Engineer: The target is an antibiotic biosynthesis monooxygenase family protein from Tetrahymena thermophila: MADQKLRIVATIKVKPESRDQNLVNAFKALVEETKKEEGNISYILHNDVKDPNTFVFVEEWRSPADIEKHMKSPHFTGFVGKLKAHLVAAPQIVTIRPLL

The starting binder is a nanobody, numbered sequentially along its chain: QVQLQESGGGLVQAGGSLRLSCAASGGNFDRYNMAWFRQAPGKAREFAAGITPSGGYTDYEDSVKGRFTISRDNAKNTMYLQMNSLKPEDTAVYYCAAYRIYSDGGGIYIDIDDYWGKGTQVTVSS

Analyst: All structures and effects on binding here are computed predictions, not laboratory measurements.

Engineer: The first trial puts valine in place of the binder's Ile101, a CDR3 residue resting against target Met71, Phe76, Thr77 and Val80. What happens?

Analyst: The modelled interface holds level, so the starting design remains the baseline. Valine keeps all those contacts except Thr77, apparently enough for this largely hydrophobic patch.

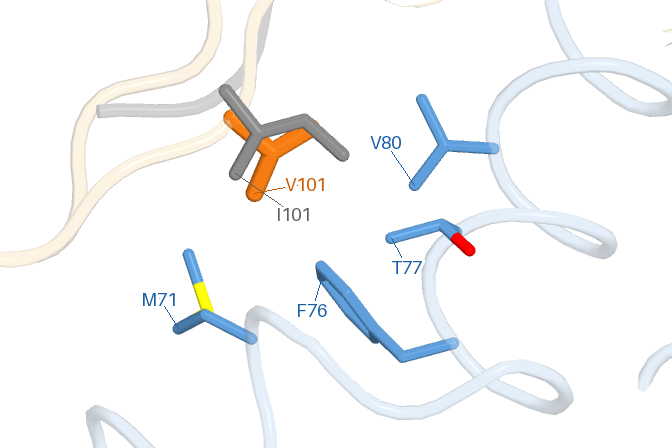
Valine (orange) in place of Ile101 (gray), with target Met71, Phe76, Thr77 and Val80 (blue). Each close-up shows one of several predicted models, with close polar atoms joined by dashes; the text follows the consensus of the predictions, so the two can differ.

Engineer: And glycine in place of Asp59, which forms a salt bridge from CDR2 to target Lys82?

Analyst: A predicted loss. Glycine makes no lasting contact, and removing the charge pair is the likely cost.

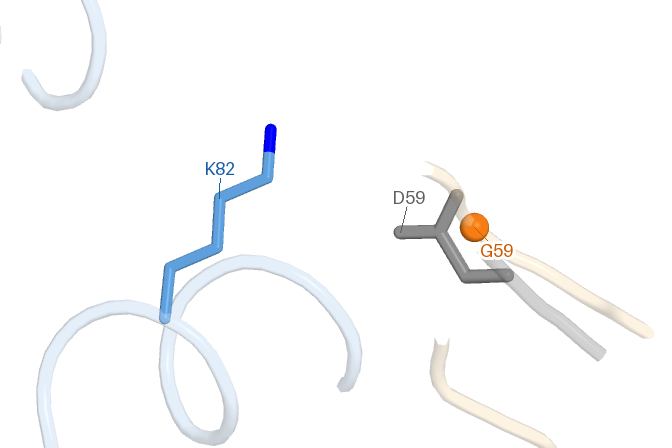
Glycine in place of Asp59, with target Lys82.

Engineer: In CDR3, Tyr99 hydrogen-bonds to the backbone of target Thr77 and lies against Val80, Gly81 and Lys84. How does tryptophan fare in its place?

Analyst: The prediction is about even, so tyrosine stays. Tryptophan loses Lys84 but keeps the other contacts, suggesting another aromatic ring can serve.

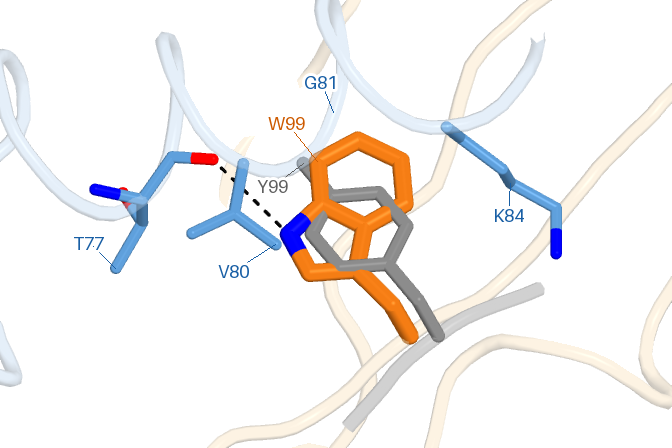
Tryptophan in place of Tyr99, with target Thr77, Val80, Gly81 and Lys84.

Engineer: What about tyrosine in place of CDR3's Ile110, which sits among target Phe76, Val80, Pro91 and Ile93?

Analyst: The modelled interface deteriorates. Tyrosine leaves those partners and only grazes target Met71, probably because it is too bulky for their hydrophobic hollow.

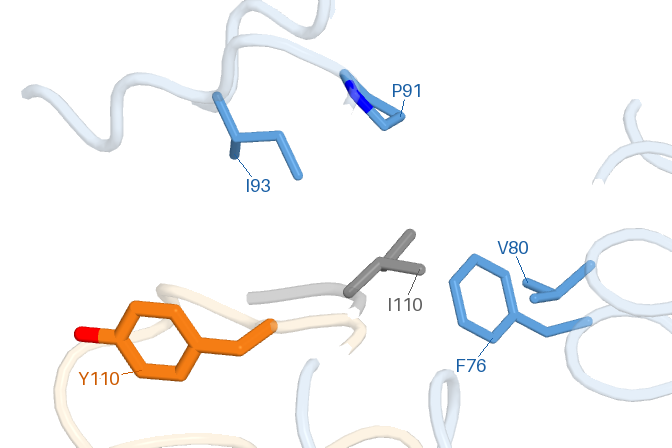
Tyrosine in place of Ile110, with target Phe76, Val80, Pro91 and Ile93.

Engineer: And tyrosine in place of Ser103, a CDR3 neighbour of target Met71?

Analyst: Little predicted change, and serine stays. The ring keeps Met71 and reaches target Pro64, while binder Asp113 loses a backbone hydrogen bond to target Lys84. These effects may cancel.

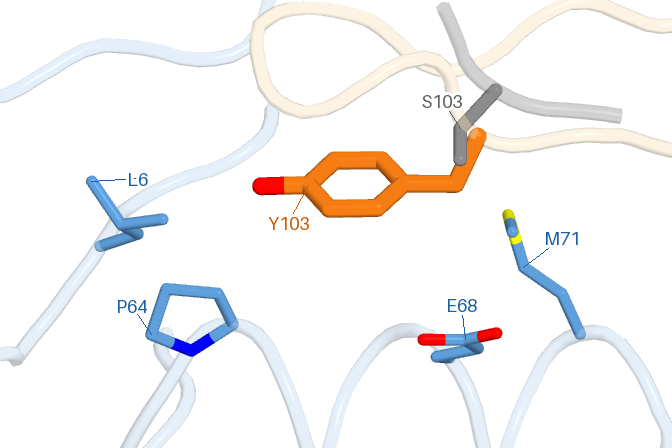
Tyrosine in place of Ser103, with target Pro64, Glu68 and Met71.

Engineer: What does proline do in place of Ile101, on the target patch around Met71 and Phe76?

Analyst: It brings a large predicted loss, with no reliable placement of the binder. Proline restricts the backbone and lacks an amide hydrogen, so it may distort CDR3.

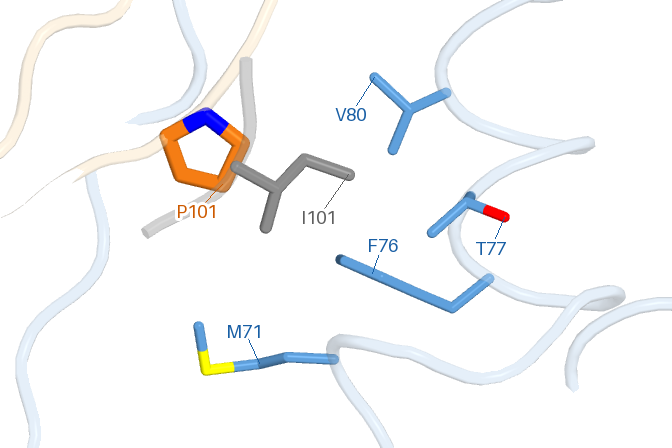
Proline in place of Ile101, overlaid on the earlier pose, with target Met71, Phe76, Thr77 and Val80.

Engineer: Next come serine in place of Ala97, arginine in place of Tyr99 and leucine in place of Tyr102. The originals respectively touch target Lys84, cover the helix around Gly81 and brush Met71. The result?

Analyst: The modelled interface deteriorates sharply, leaving no dependable pose. Losing the ring at binder position 99 may matter, but the substitutions cannot be separated.

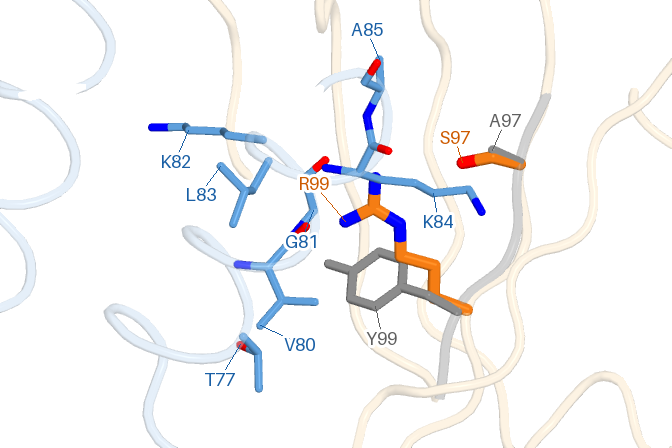
Arginine in place of Tyr99 and serine in place of Ala97, overlaid on the earlier pose, with target Thr77, Gly81 and Lys84.

Engineer: How about serine in place of CDR1's Asn33, which just skims target Thr77?

Analyst: The prediction is essentially unchanged, as is the baseline. Serine finds no stable partner, so that faint contact seems dispensable.

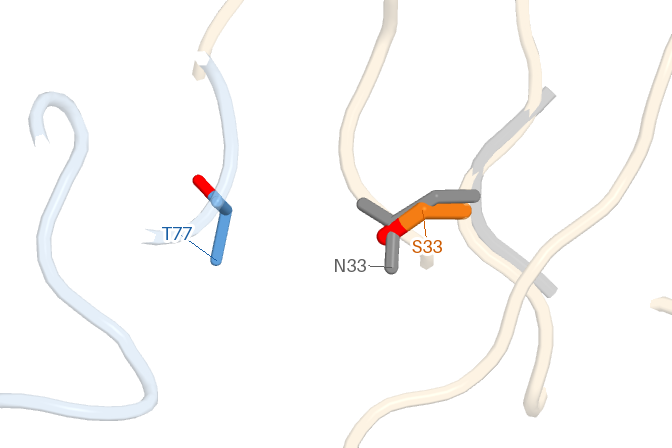
Serine in place of Asn33, with target Thr77.

Engineer: Now take proline in place of that Asn33, leucine in place of Ile108 and glutamate in place of Tyr115. In CDR3, Ile108 meets target Ile67, Met71 and Ile93, while Tyr115 grazes target Lys84.

Analyst: Together they give a predicted loss. Proline rests on Thr77, leucine loses Ile67, and glutamate makes no lasting contact. Poorer hydrophobic fit could contribute, though no single cause is isolated.

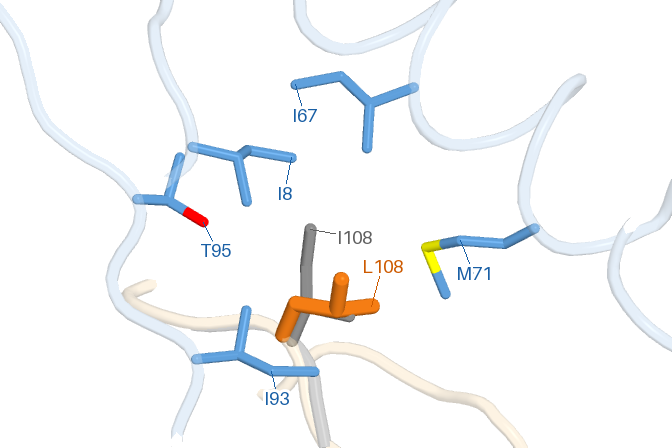
Leucine in place of Ile108, with target Ile67, Met71 and Ile93.

Engineer: What of tryptophan in place of Ala97, tyrosine in place of Ile101 and leucine in place of Ile110? The alanine touches target Lys84, and both isoleucines touch target Phe76 and Val80.

Analyst: The predicted loss is large, and the binder's position becomes uncertain. Crowding by the added rings is plausible, but there are no trustworthy contacts to show it.

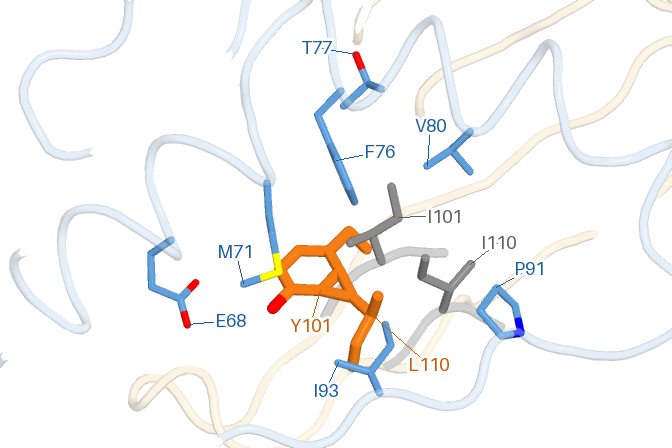
Tyrosine in place of Ile101 and leucine in place of Ile110, with target Met71, Phe76, Val80 and Ile93.

Engineer: And glutamate in place of Tyr99, tryptophan in place of Ile108 and valine in place of Ile110? Between them, the originals cover a target surface including Gly81, Val80, Ile93 and Ile67.

Analyst: The modelled interface deteriorates severely, and no convincing complex emerges. Adding charge while reshaping the hydrophobic side chains may spoil the fit to this nonpolar surface.

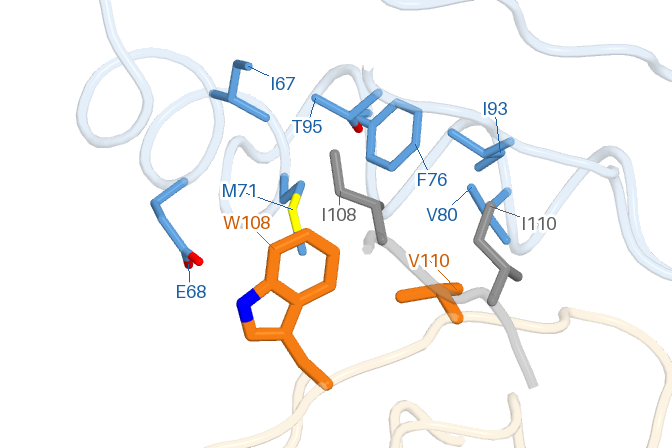
Tryptophan in place of Ile108 and valine in place of Ile110, overlaid on the earlier pose, with target Ile67, Met71, Val80 and Ile93.

Engineer: CDR3's Gly107 has no consistent target partner. What happens with asparagine in its place?

Analyst: A predicted gain, and this becomes the baseline. Asparagine hydrogen-bonds to the backbone of target Thr95, probably fastening the loop to that strand.

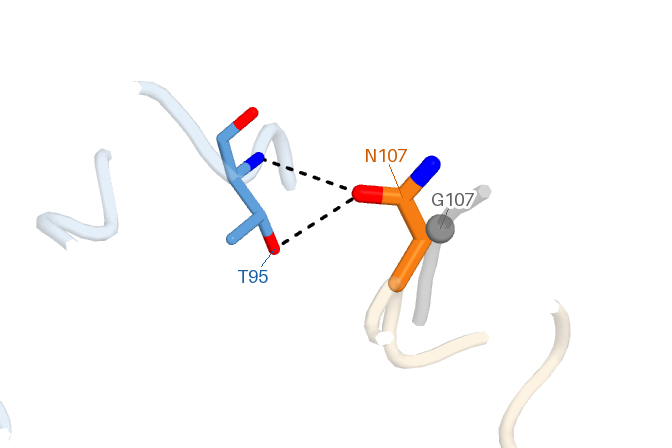
Asparagine in place of Gly107, with target Thr95.

Engineer: Then come glutamine in place of Ile101, arginine in place of Gly106 and tyrosine in place of Ile110. Both isoleucines contact the hydrophobic surface around target Val80, and the glycine's backbone hydrogen-bonds to target Thr95.

Analyst: That is a large predicted loss, without a credible pose. Tyrosine at binder position 110 is already unfavorable alone, and the other substitutions may compound it.

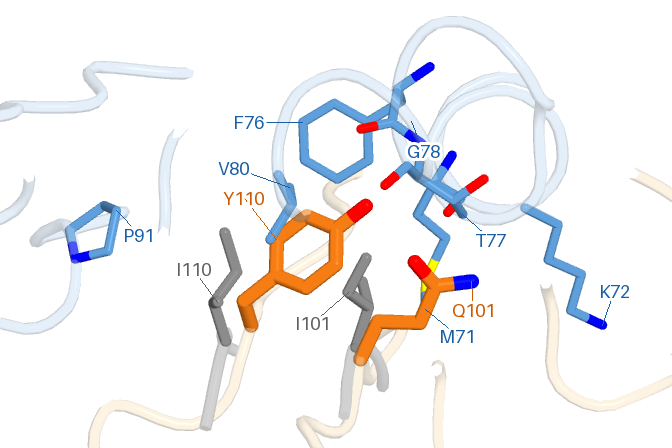
Tyrosine in place of Ile110 and glutamine in place of Ile101, overlaid on the earlier pose, with target Met71, Phe76, Val80 and Pro91.

Engineer: What about glycine in place of Ala97 and valine in place of Ile112? The alanine touches target Lys84, while the isoleucine makes a backbone hydrogen bond to it and leans on target Leu87 and Ala90.

Analyst: The modelled interface improves, and both join the baseline. Valine preserves those contacts, glycine only brushes Lys84, and framework Glu46 gains a hydrogen bond to target His86. Smaller CDR3 side chains may let the framework settle closer, though neither earns separate credit.

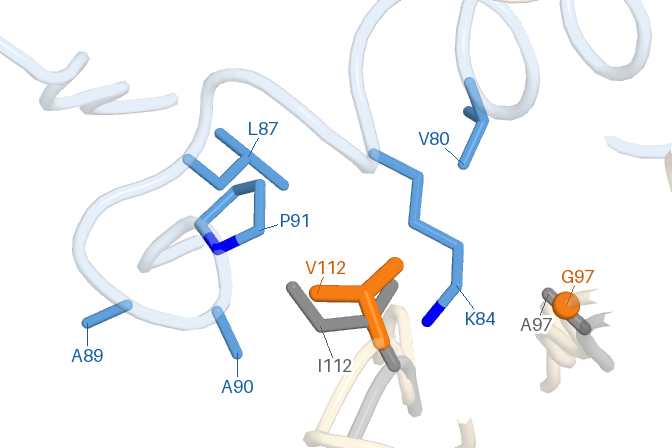
Valine in place of Ile112 and glycine in place of Ala97, with target Lys84, Leu87 and Ala90.

Engineer: Next are histidine in place of CDR2's Tyr57, leucine in place of Ser103 and glycine in place of Asp113. The originals respectively touch target Pro74, touch Met71 and make a backbone hydrogen bond to Lys84.

Analyst: A predicted gain carries all three into the baseline. Histidine keeps Pro74, leucine spans target Glu68 and Met71, and glycine merely grazes Lys84. Leucine's added packing might help, but tyrosine's extra reach there brings no benefit, so the cause is unresolved.

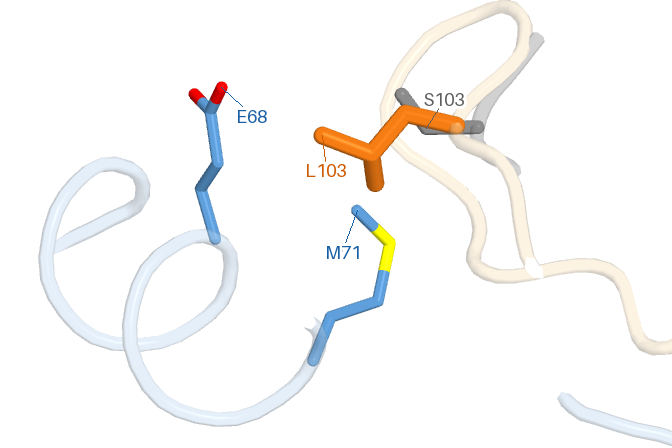
Leucine in place of Ser103, with target Glu68 and Met71.

Engineer: Binder Tyr99 now hydrogen-bonds to the target backbone at Thr77 and Gly81 and lies on Val80 and Gly81. What if phenylalanine takes its place?

Analyst: The modelled interface holds steady, and tyrosine stays. Phenylalanine keeps the packing without the hydrogen bonds, suggesting the ring matters more than the hydroxyl.

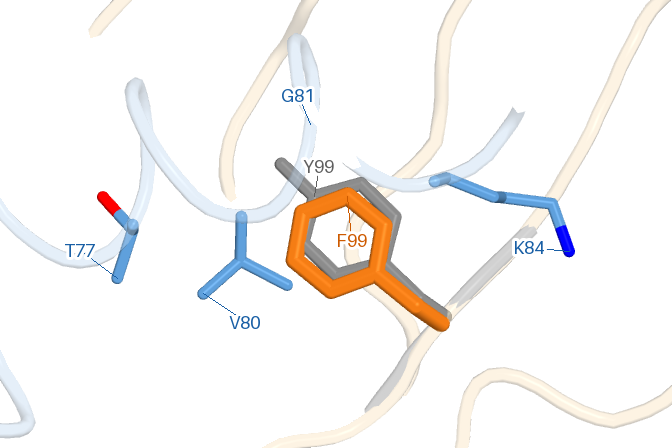
Phenylalanine in place of Tyr99, with target Thr77, Val80, Gly81 and Lys84.

Engineer: And isoleucine in place of Tyr99, starting from those same contacts?

Analyst: The modelled interface deteriorates. Isoleucine touches only target Lys84, and framework Arg45 loses target Ala85. A flat ring probably covers the helix at Gly81, which has no side chain, better than a branched group can.

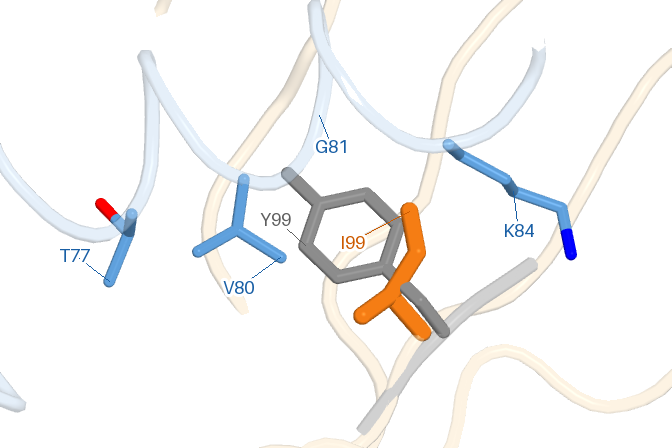
Isoleucine in place of Tyr99, with target Thr77, Val80, Gly81 and Lys84.

Engineer: Which design is best overall?

Analyst: The one carrying His57, Gly97, Leu103, Asn107, Val112 and Gly113, a large predicted gain over the start: QVQLQESGGGLVQAGGSLRLSCAASGGNFDRYNMAWFRQAPGKAREFAAGITPSGGHTDYEDSVKGRFTISRDNAKNTMYLQMNSLKPEDTAVYYCGAYRIYLDGGNIYIDVGDYWGKGTQVTVSS

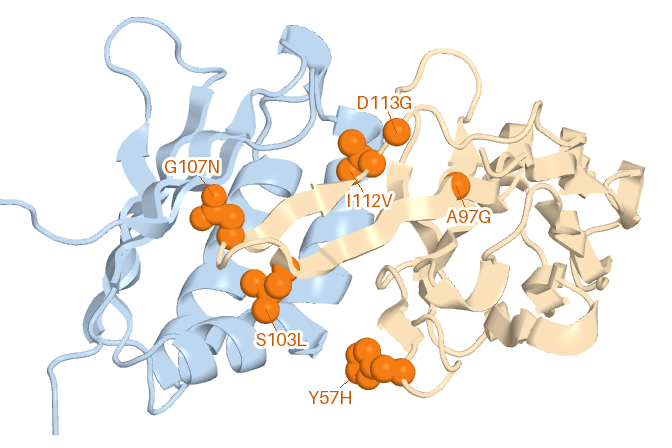
The final complex, with the target pale blue, the binder pale orange and side chains that differ from the start as orange spheres.

Engineer: What does this target want from a binder?

Analyst: The predictions favor a CDR3 with branched hydrophobic side chains at 101, 108 and 110, covering target Ile67, Met71, Phe76, Val80 and Ile93, plus an aromatic ring at 99 over target Gly81. Binder Val112 meets target Leu87 and Ala90, while framework Phe37, Phe47 and Trp116 cradle the neighbouring helix.

Around that core, they favor polar anchors: aspartate at 59 for target Lys82 and asparagine at 107 for target Thr95. The smaller residues at 97, 112 and 113, like His57 and Leu103, are supported only in combination.

They argue against removing the binder's acid at 59, or placing proline at 101, tyrosine at 110 or isoleucine at 99. Combinations that bring charge or extra bulk into the hydrophobic core are also predicted to fare poorly.